Walking through nanobody variants against a lipocalin-like domain protein, one round at a time

The target is a lipocalin-like domain-containing protein from Pseudomonadota, and the binder is a nanobody.

Target sequence: MTLVGAWLVDETDELALARLGNVLLEFDESGGLRYTIREHDKRQIINLRYRVEGSTIVTDQPSAPQVERTQFSFAEDGVLTLAFGGIPYRFVRAPGS
Starting nanobody, numbered (like the target) sequentially from the first residue shown: QVQLQESGGGLVQPGGSLRLSCAASGRTDSKDPMSWFRQAPGKEREFVAVALDKPPKTFYADSVQGRFTVSRDDAKNTVYLQMNSLKPEDTAVYYCAIEQLQNPFIFKDYWGQGTQVTVSA

Predicted starting complex, target first:
Amino acid sequence: MTLVGAWLVDETDELALARLGNVLLEFDESGGLRYTIREHDKRQIINLRYRVEGSTIVTDQPSAPQVERTQFSFAEDGVLTLAFGGIPYRFVRAPGS
Amino acid sequence: QVQLQESGGGLVQPGGSLRLSCAASGRTDSKDPMSWFRQAPGKEREFVAVALDKPPKTFYADSVQGRFTVSRDDAKNTVYLQMNSLKPEDTAVYYCAIEQLQNPFIFKDYWGQGTQVTVSA
Repeated sequence: MTLVGAWLVDETDELALARLGNVLLEFDESGGLRYTIREHDKRQIINLRYRVEGSTIVTDQPSAPQVERTQFSFAEDGVLTLAFGGIPYRFVRAPGS
Repeated sequence: QVQLQESGGGLVQPGGSLRLSCAASGRTDSKDPMSWFRQAPGKEREFVAVALDKPPKTFYADSVQGRFTVSRDDAKNTVYLQMNSLKPEDTAVYYCAIEQLQNPFIFKDYWGQGTQVTVSA
């Protein structure tokens, strides 16, 4: 299993939908992480740098060092779980990714 | 800075009830989710329940659904966990947590010291 590619919030995860909303995550092979939030016909795009250390995604802001650590895992069904603040949120691979 | 103090843990027989409390201090934004986690000996810490402010909804791990109720009193900056129909497998240290999530991957979290719950005949 690899993080590289695109992920959508799992629609069956009611907590993830309520807390995060309609989020698209895109991990590229060069350490780029982009996420897109859709809100009232507007799109917010946020770009971060990422690297993987074991079961942890380490992210940095491009303009100043602000390191965040996010635990992650893959379920047997290929669902990605991301633990923001320890709370598990489920993501599914986007179609064609 | 946010500090969390849990209370209400103890020893109870199977089928019994306990109510945990967690008071937050230093907090200025009552909109952050307040949650409970637990860690049994030799196990990883696991999510138990969370109370959101907006929308005002609660969510539970499958293992406690229907038996535990999380609630919050924002005037007191306090979250509660009502635990009913307790089983031996609920034995754990229970932790209160607050997640300050700005965006995915941009967050800060705070944890209490934990309170022991033991369910034993």

Nobody measured binding here: the structures and the outcomes below are all computed by a structure prediction model, so whether any of these designs really binds is unknown.

1. Seemingly, the F105Y variant's predicted affinity for the target was lower than that of the parent sequence, which therefore stayed as it was. F105 sits in CDR3 of the binder, and its ring was buried among the target's L25, L33, L48, I57, T59, T70, L82 and F84. The model could not place Y105 with any confidence. The likely problem is polarity: tyrosine adds a hydroxyl to a ring surrounded mostly by greasy side chains.

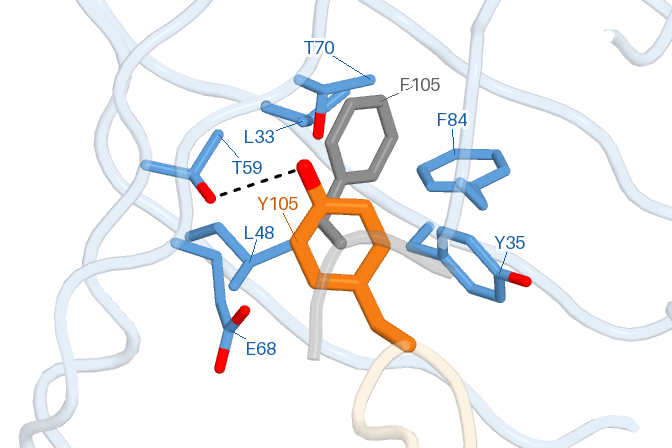
F105Y in close-up, with the old side chain in gray, the new one in orange and target residues including L33, L48, T59 and F84 in blue. In every panel, a dashed line is a polar contact in that particular model; only those that persist from model to model count as bonds in the text.

2. Next, F59E together with P104N. Predicted outcome: loss of affinity. Binder F59, in CDR2, had lain against the target's E14, L15 and A18. P104, in CDR3, had touched V23, Y35 and F84 and made a backbone H-bond to Y35. Neither replacement was placed reliably. E59 would bring a negative charge close to the target's own E14, which probably didn't help, but the pair can't be separated. The parent sequence was kept.

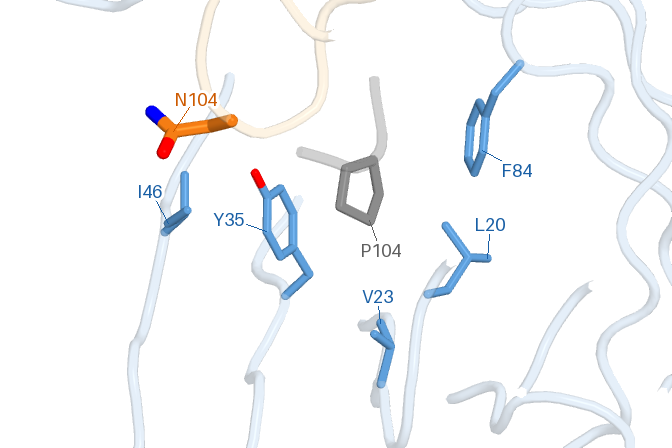
P104N laid onto the earlier design's pose, with target residues L20, V23, Y35, I46 and F84.

3. With F59Y and F105G made together, binding to the target was predicted to be poorer, and neither mutation was carried forward. F59 had covered E14, L15 and A18 on the target, while F105 had filled the greasy pocket described above. The model gave no trustworthy position for either new residue. Glycine has no side chain, so G105 presumably left that pocket empty; what F59Y contributed is unclear.

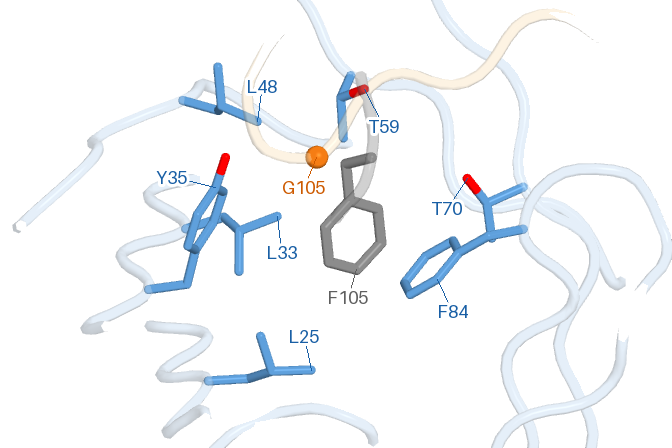
F105G laid onto the earlier design's pose, with target residues including L25, L33, L48 and F84.

4. It was the L52S, F59S, F107L variant whose binding was modelled here, and that binding was predicted to be weaker than that of the parent sequence, which stayed in place. In CDR2, L52 had rested on the target's L15, and F59 on E14, L15 and A18. In CDR3, F107 had touched F84 and G85. None of the three new side chains settled into a dependable position. Two small, polar serines in place of greasy residues are a plausible cause, though nothing isolates them from F107L.

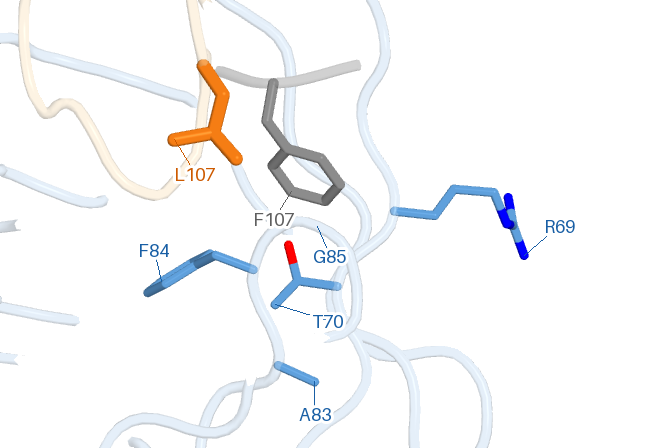
F107L in close-up, with target residues R69, T70, A83, F84 and G85.

5. Change: D109Q. Predicted effect on the binder's hold on the target: tighter. Q109 became part of the parent sequence. D109, late in CDR3, had only grazed the target's G85. Q109 lay against G85 and its side chain formed an H-bond to that residue's backbone. Glutamine is longer than aspartate and uncharged, which probably suits this spot. Nearby, binder F47 picked up I87, although F105 lost its contacts with I57, T70 and L82.

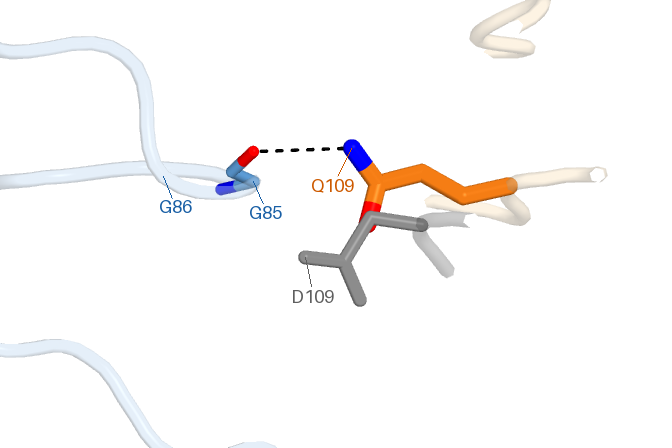
D109Q in close-up, with target residues G85 and G86.

6. Seemingly, the F105A variant's predicted affinity for the target was lower than that of the parent sequence, so F105 stayed. The phenylalanine had been touching L25, L33, L48, T59 and F84 of the target; A105 reached only Y35. The most likely reason is size, since a methyl group can't fill the space of a ring. The surroundings shifted too: binder L101 lost R19, N103 lost Y35 and P104 lost F84, while L52 gained R19.

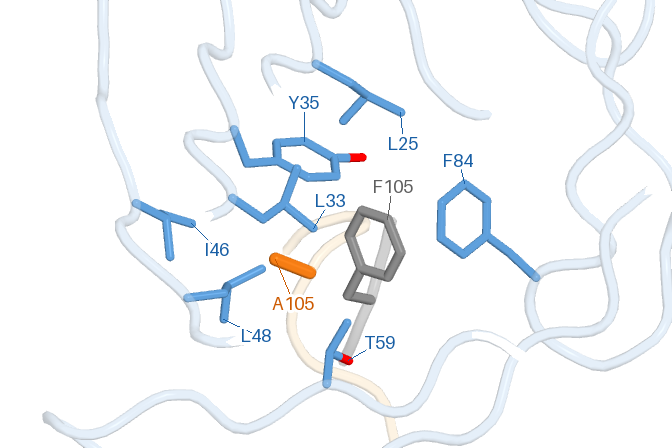
F105A in close-up, with target residues including L25, L33, Y35, L48 and F84.

7. On to K31D, P33L and L101Y, made together. Predicted outcome: gain of affinity. All three joined the parent sequence. K31, in CDR1, had no lasting contact, whereas D31 came just within reach of the target's R19. L33, also in CDR1, kept the contact with R19 that P33 had made. Y101, in CDR3, touched R19 more lightly than L101 had. Replacing a positive charge with a negative one near an arginine is a reasonable explanation, but the three mutations weren't tested apart.

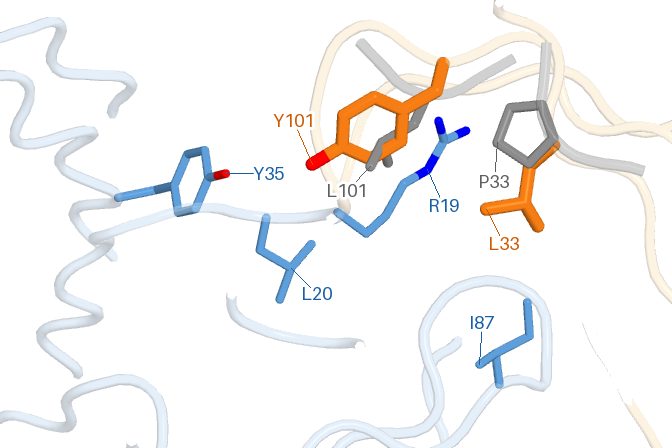
P33L and L101Y in close-up, with target residues R19, L20, Y35 and I87.

8. With L33P, F59E and F105L made together, binding to the target was predicted to be much poorer, and the parent sequence was unchanged. L33 had been resting on R19, and F59 on E14 and L15. F105 had been in its pocket, with a backbone H-bond to the target's Q61. The model was unsure where any of the three replacements went. Placing E59 near the target's E14 again put like charges close together, a likely but unproven part of this large loss.

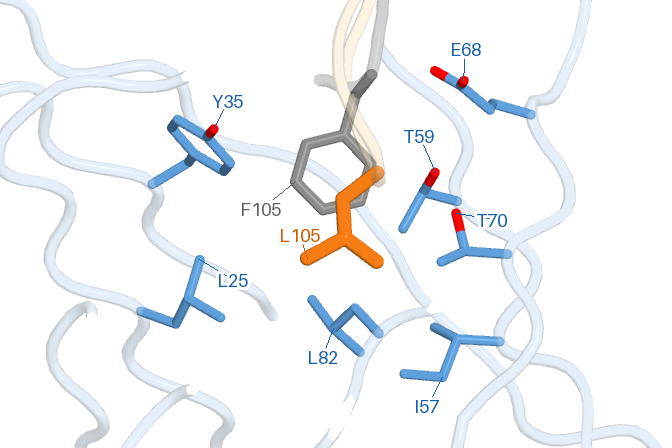
F105L in close-up, with target residues including L25, Y35, T59 and L82.

9. It was the E99T, I106S variant whose binding was modelled next, and that binding was predicted to be stronger than that of the parent sequence. Both CDR3 mutations were carried forward. On paper it gave something up: E99 had a salt bridge with the target's R19, while T99 only brushed I87. I106 had lain against Q61, and S106 made light contact with Q61 and Q66. The gain appeared at binder Y101, which now packed on F84, with side-chain H-bonds to F84's backbone and to Y89. Those new contacts may have outweighed the lost salt bridge, but which mutation brought them is unknown.

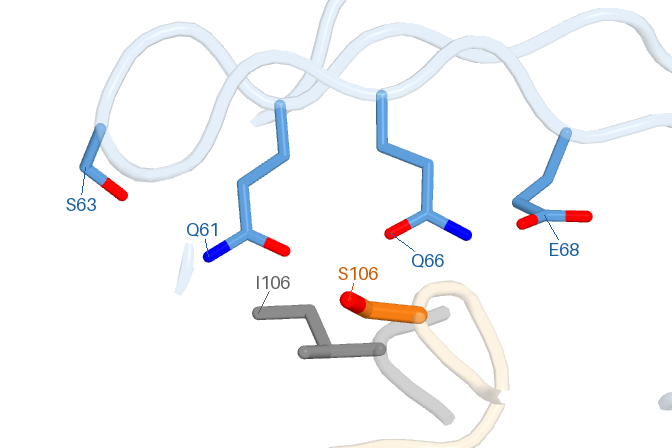
I106S in close-up, with target residues Q61, S63, Q66 and E68.

10. Change: L52F, Y101I and F107L. Predicted effect on the binder's hold on the target: much looser. The parent sequence was kept. F52 held on to L15 and added R19. I101, however, had no lasting contact, where Y101 had touched R19, F84 and Y89 and made two H-bonds. L107 lost F107's backbone H-bond to Q66 and its contact with E68, though it gained F84. Isoleucine has no hydroxyl to H-bond with, which probably accounts for part of the loss.

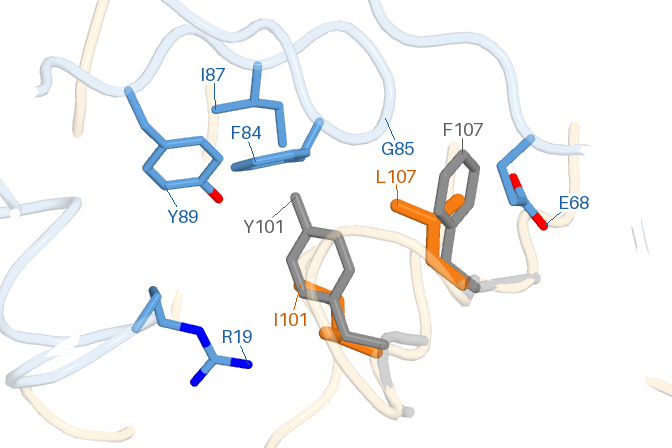
Y101I and F107L in close-up, with target residues including R19, E68, F84 and Y89.

11. Seemingly, the N103S variant's predicted affinity for the target was lower than that of the parent sequence, and N103 remained. This CDR3 asparagine had packed on the target's Y35 and I46 and formed an H-bond to Q61. S103 kept only Y35, and binder F105 lost L25 as well. Serine is polar but shorter, so it probably fell short of Q61 and I46.

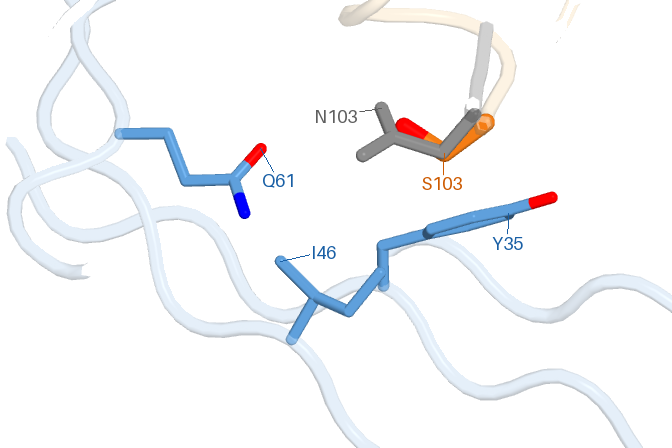
N103S in close-up, with target residues Y35, I46 and Q61.

12. Two tyrosines this time, F105Y and F107Y. Predicted outcome: loss of affinity. Neither was kept. Y105 stayed in the pocket, gaining Y35 but losing L25. Y107 made side-chain H-bonds to E68 and to the backbone of G85, but the backbone H-bond from position 107 to Q66 was gone. The contact list looks no poorer overall, so it doesn't explain the result. A hydroxyl in the greasy pocket at 105 remains a plausible cost.

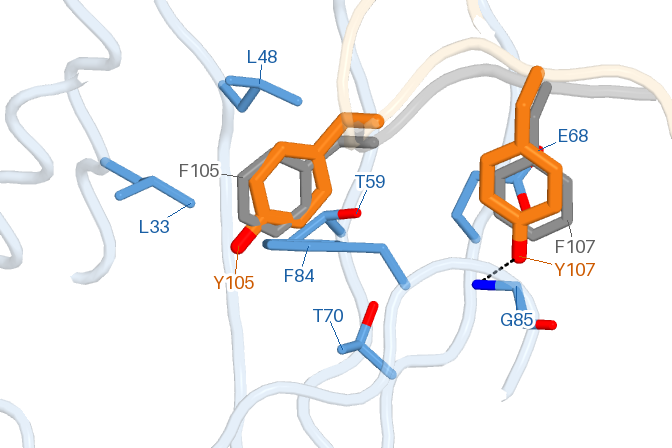
F105Y and F107Y in close-up, with target residues including L33, L48, E68, F84 and G85.

13. With N103D, S106N and Q109Y made together, binding to the target was predicted to be far poorer, and the parent sequence stood. D103 still lay against Y35 and I46 but lost the H-bond to Q61. N106 touched the same residues as S106. Y109 kept G85 but not the H-bond to its backbone. Binder Y101 also lost F84 and its H-bond to Y89. Lost polar contacts are the likely theme, with no single mutation to blame.

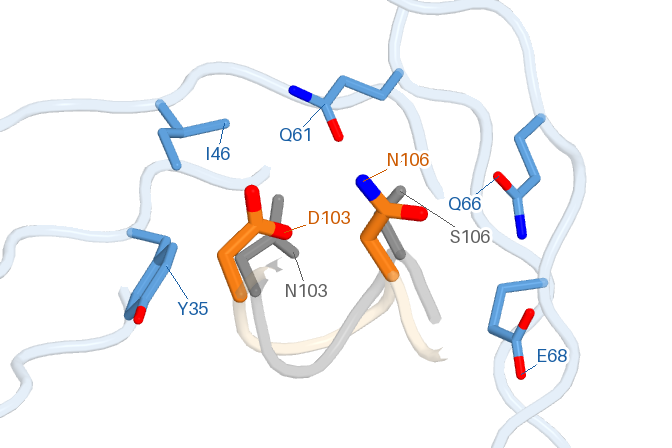
N103D and S106N in close-up, with target residues Y35, I46, Q61, Q66 and E68.

14. It was the F59Y, Y101I, N103T variant whose binding was modelled here, and that binding was predicted to be far weaker than that of the parent sequence, which was retained. Y59 kept L15 but lost E14. I101 only skimmed Y89, without either of Y101's H-bonds. T103 kept Y35 but lost I46 and the H-bond to Q61. Isoleucine's inability to H-bond is again a likely contributor, alongside the changes at 59 and 103.

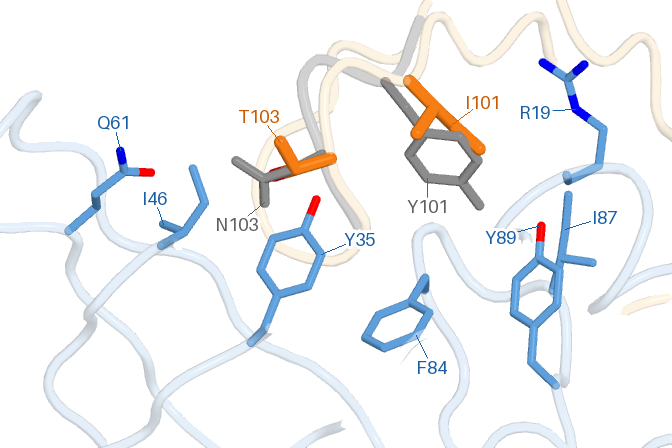
Y101I and N103T in close-up, with target residues including R19, Y35, Q61, F84 and Y89.

15. Change: L33V, Y101P and F105S. Predicted effect on the binder's hold on the target: far looser. None was carried forward. V33 kept R19 but lost I87. P101 just grazed R19, and both of Y101's H-bonds disappeared. S105 touched only Y35, leaving the rest of the pocket. Binder P104 shifted from L20 and Y35 to I37 and I46. A small, polar serine probably couldn't replace the buried ring, though the three changes are entangled.

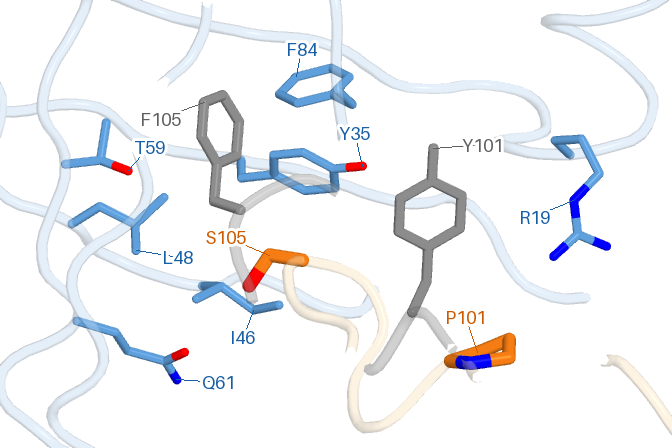
Y101P and F105S in close-up, with target residues including R19, Y35, L48, T59 and F84.

16. Seemingly, the P55M variant's predicted affinity for the target was lower than that of the parent sequence, so P55 was kept. This CDR2 proline had rested on the target's A18, and M55 made no lasting contact there. Methionine is greasy too, but much more flexible, which may be why it didn't settle.

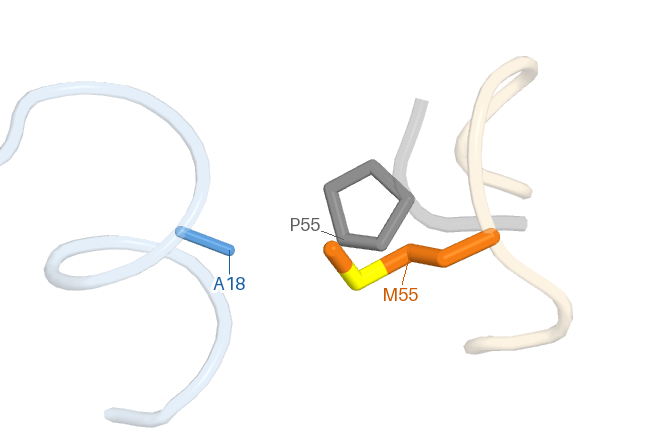
P55M in close-up, with target residue A18.

17. Two isoleucines next, F105I and S106I. Predicted outcome: a large loss of affinity. The parent sequence stayed. I105 kept L48, T59 and F84 and gained Y35, but lost L25 and L33. I106 packed on Q61 more firmly than S106 had. Binder Y101 lost its packing on F84 and Y89. Isoleucine is greasy but smaller than phenylalanine and not aromatic, so it probably filled the pocket less well.

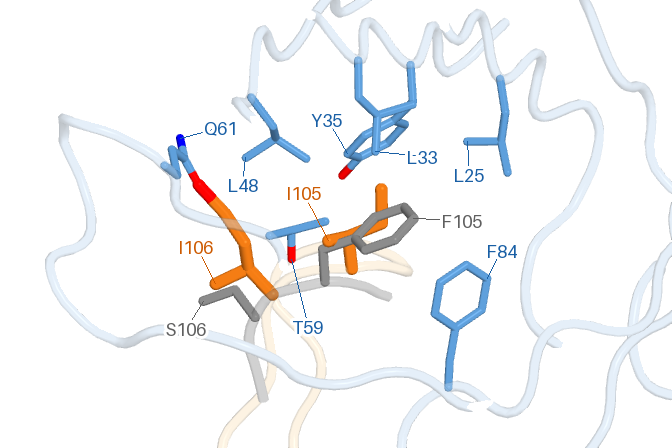
F105I and S106I in close-up, with target residues including L25, L33, L48, Q61 and F84.

18. With L33V, N103D and F107Y made together, binding to the target was predicted to be far poorer, and none of the three was adopted. V33 lost I87, and D103 lost the H-bond to Q61. Y107 kept F107's contacts and added a side-chain H-bond to the backbone of G85. Elsewhere, D31 lost its backbone H-bond to R19, and Y101 lost Y89. The extra bond at 107 evidently didn't make up for the rest.

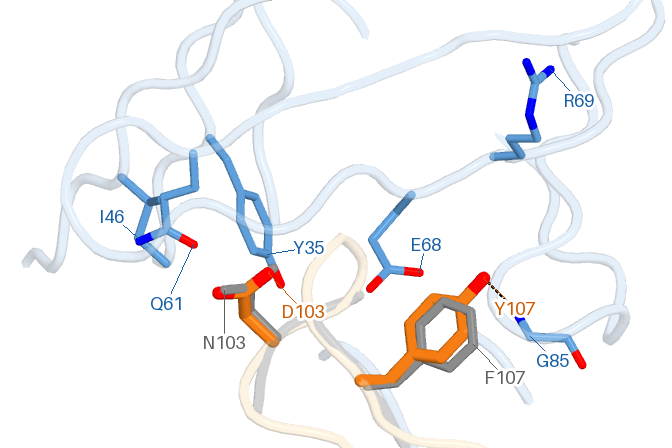
N103D and F107Y in close-up, with target residues including Y35, I46, Q61, E68 and G85.

The best design overall was therefore the parent sequence as it stood after variant 9, carrying K31D, P33L, E99T, L101Y, I106S and D109Q. It was predicted to bind far better than the start.

Final nanobody: QVQLQESGGGLVQPGGSLRLSCAASGRTDSDDLMSWFRQAPGKEREFVAVALDKPPKTFYADSVQGRFTVSRDDAKNTVYLQMNSLKPEDTAVYYCAITQYQNPFSFKQYWGQGTQVTVSA

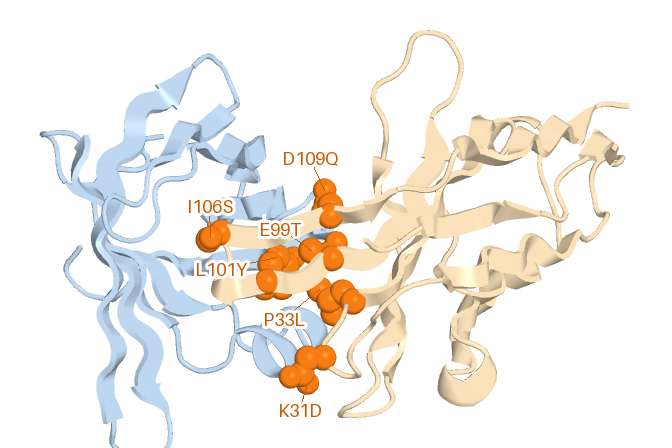
The whole final complex, with the target in pale blue, the binder in pale orange and the side chains that differ from the start as orange spheres.

So what does this target want from a binder? The predictions favor a CDR3 built around F105, a full-sized, purely greasy ring for the pocket lined by L25, L33, L48, T59 and F84. Tyrosine and alanine each lost there on their own, and glycine, leucine, serine and isoleucine lost in combinations. Next to it, N103 suits Y35, I46 and Q61: serine lost alone, and aspartate and threonine lost in company. At 109, a neutral side chain that can H-bond to the backbone of G85 is favored, as D109Q showed by itself.

Y101 appears valuable for its ring and its H-bonds to Y89 and the backbone of F84, but it arrived and was replaced only alongside other mutations. The same doubt covers F107, where leucine and tyrosine both lost, and the benefit of D31, L33, T99 and S106. In CDR2, keep P55 against A18, and preferably greasy residues at 52 and 59 over L15. Avoid a negative charge at 59, near the target's E14. Above all, don't judge a variant by its number of H-bonds: F107Y gained some and still sat in losing variants, while E99T gave up a salt bridge in a winning one.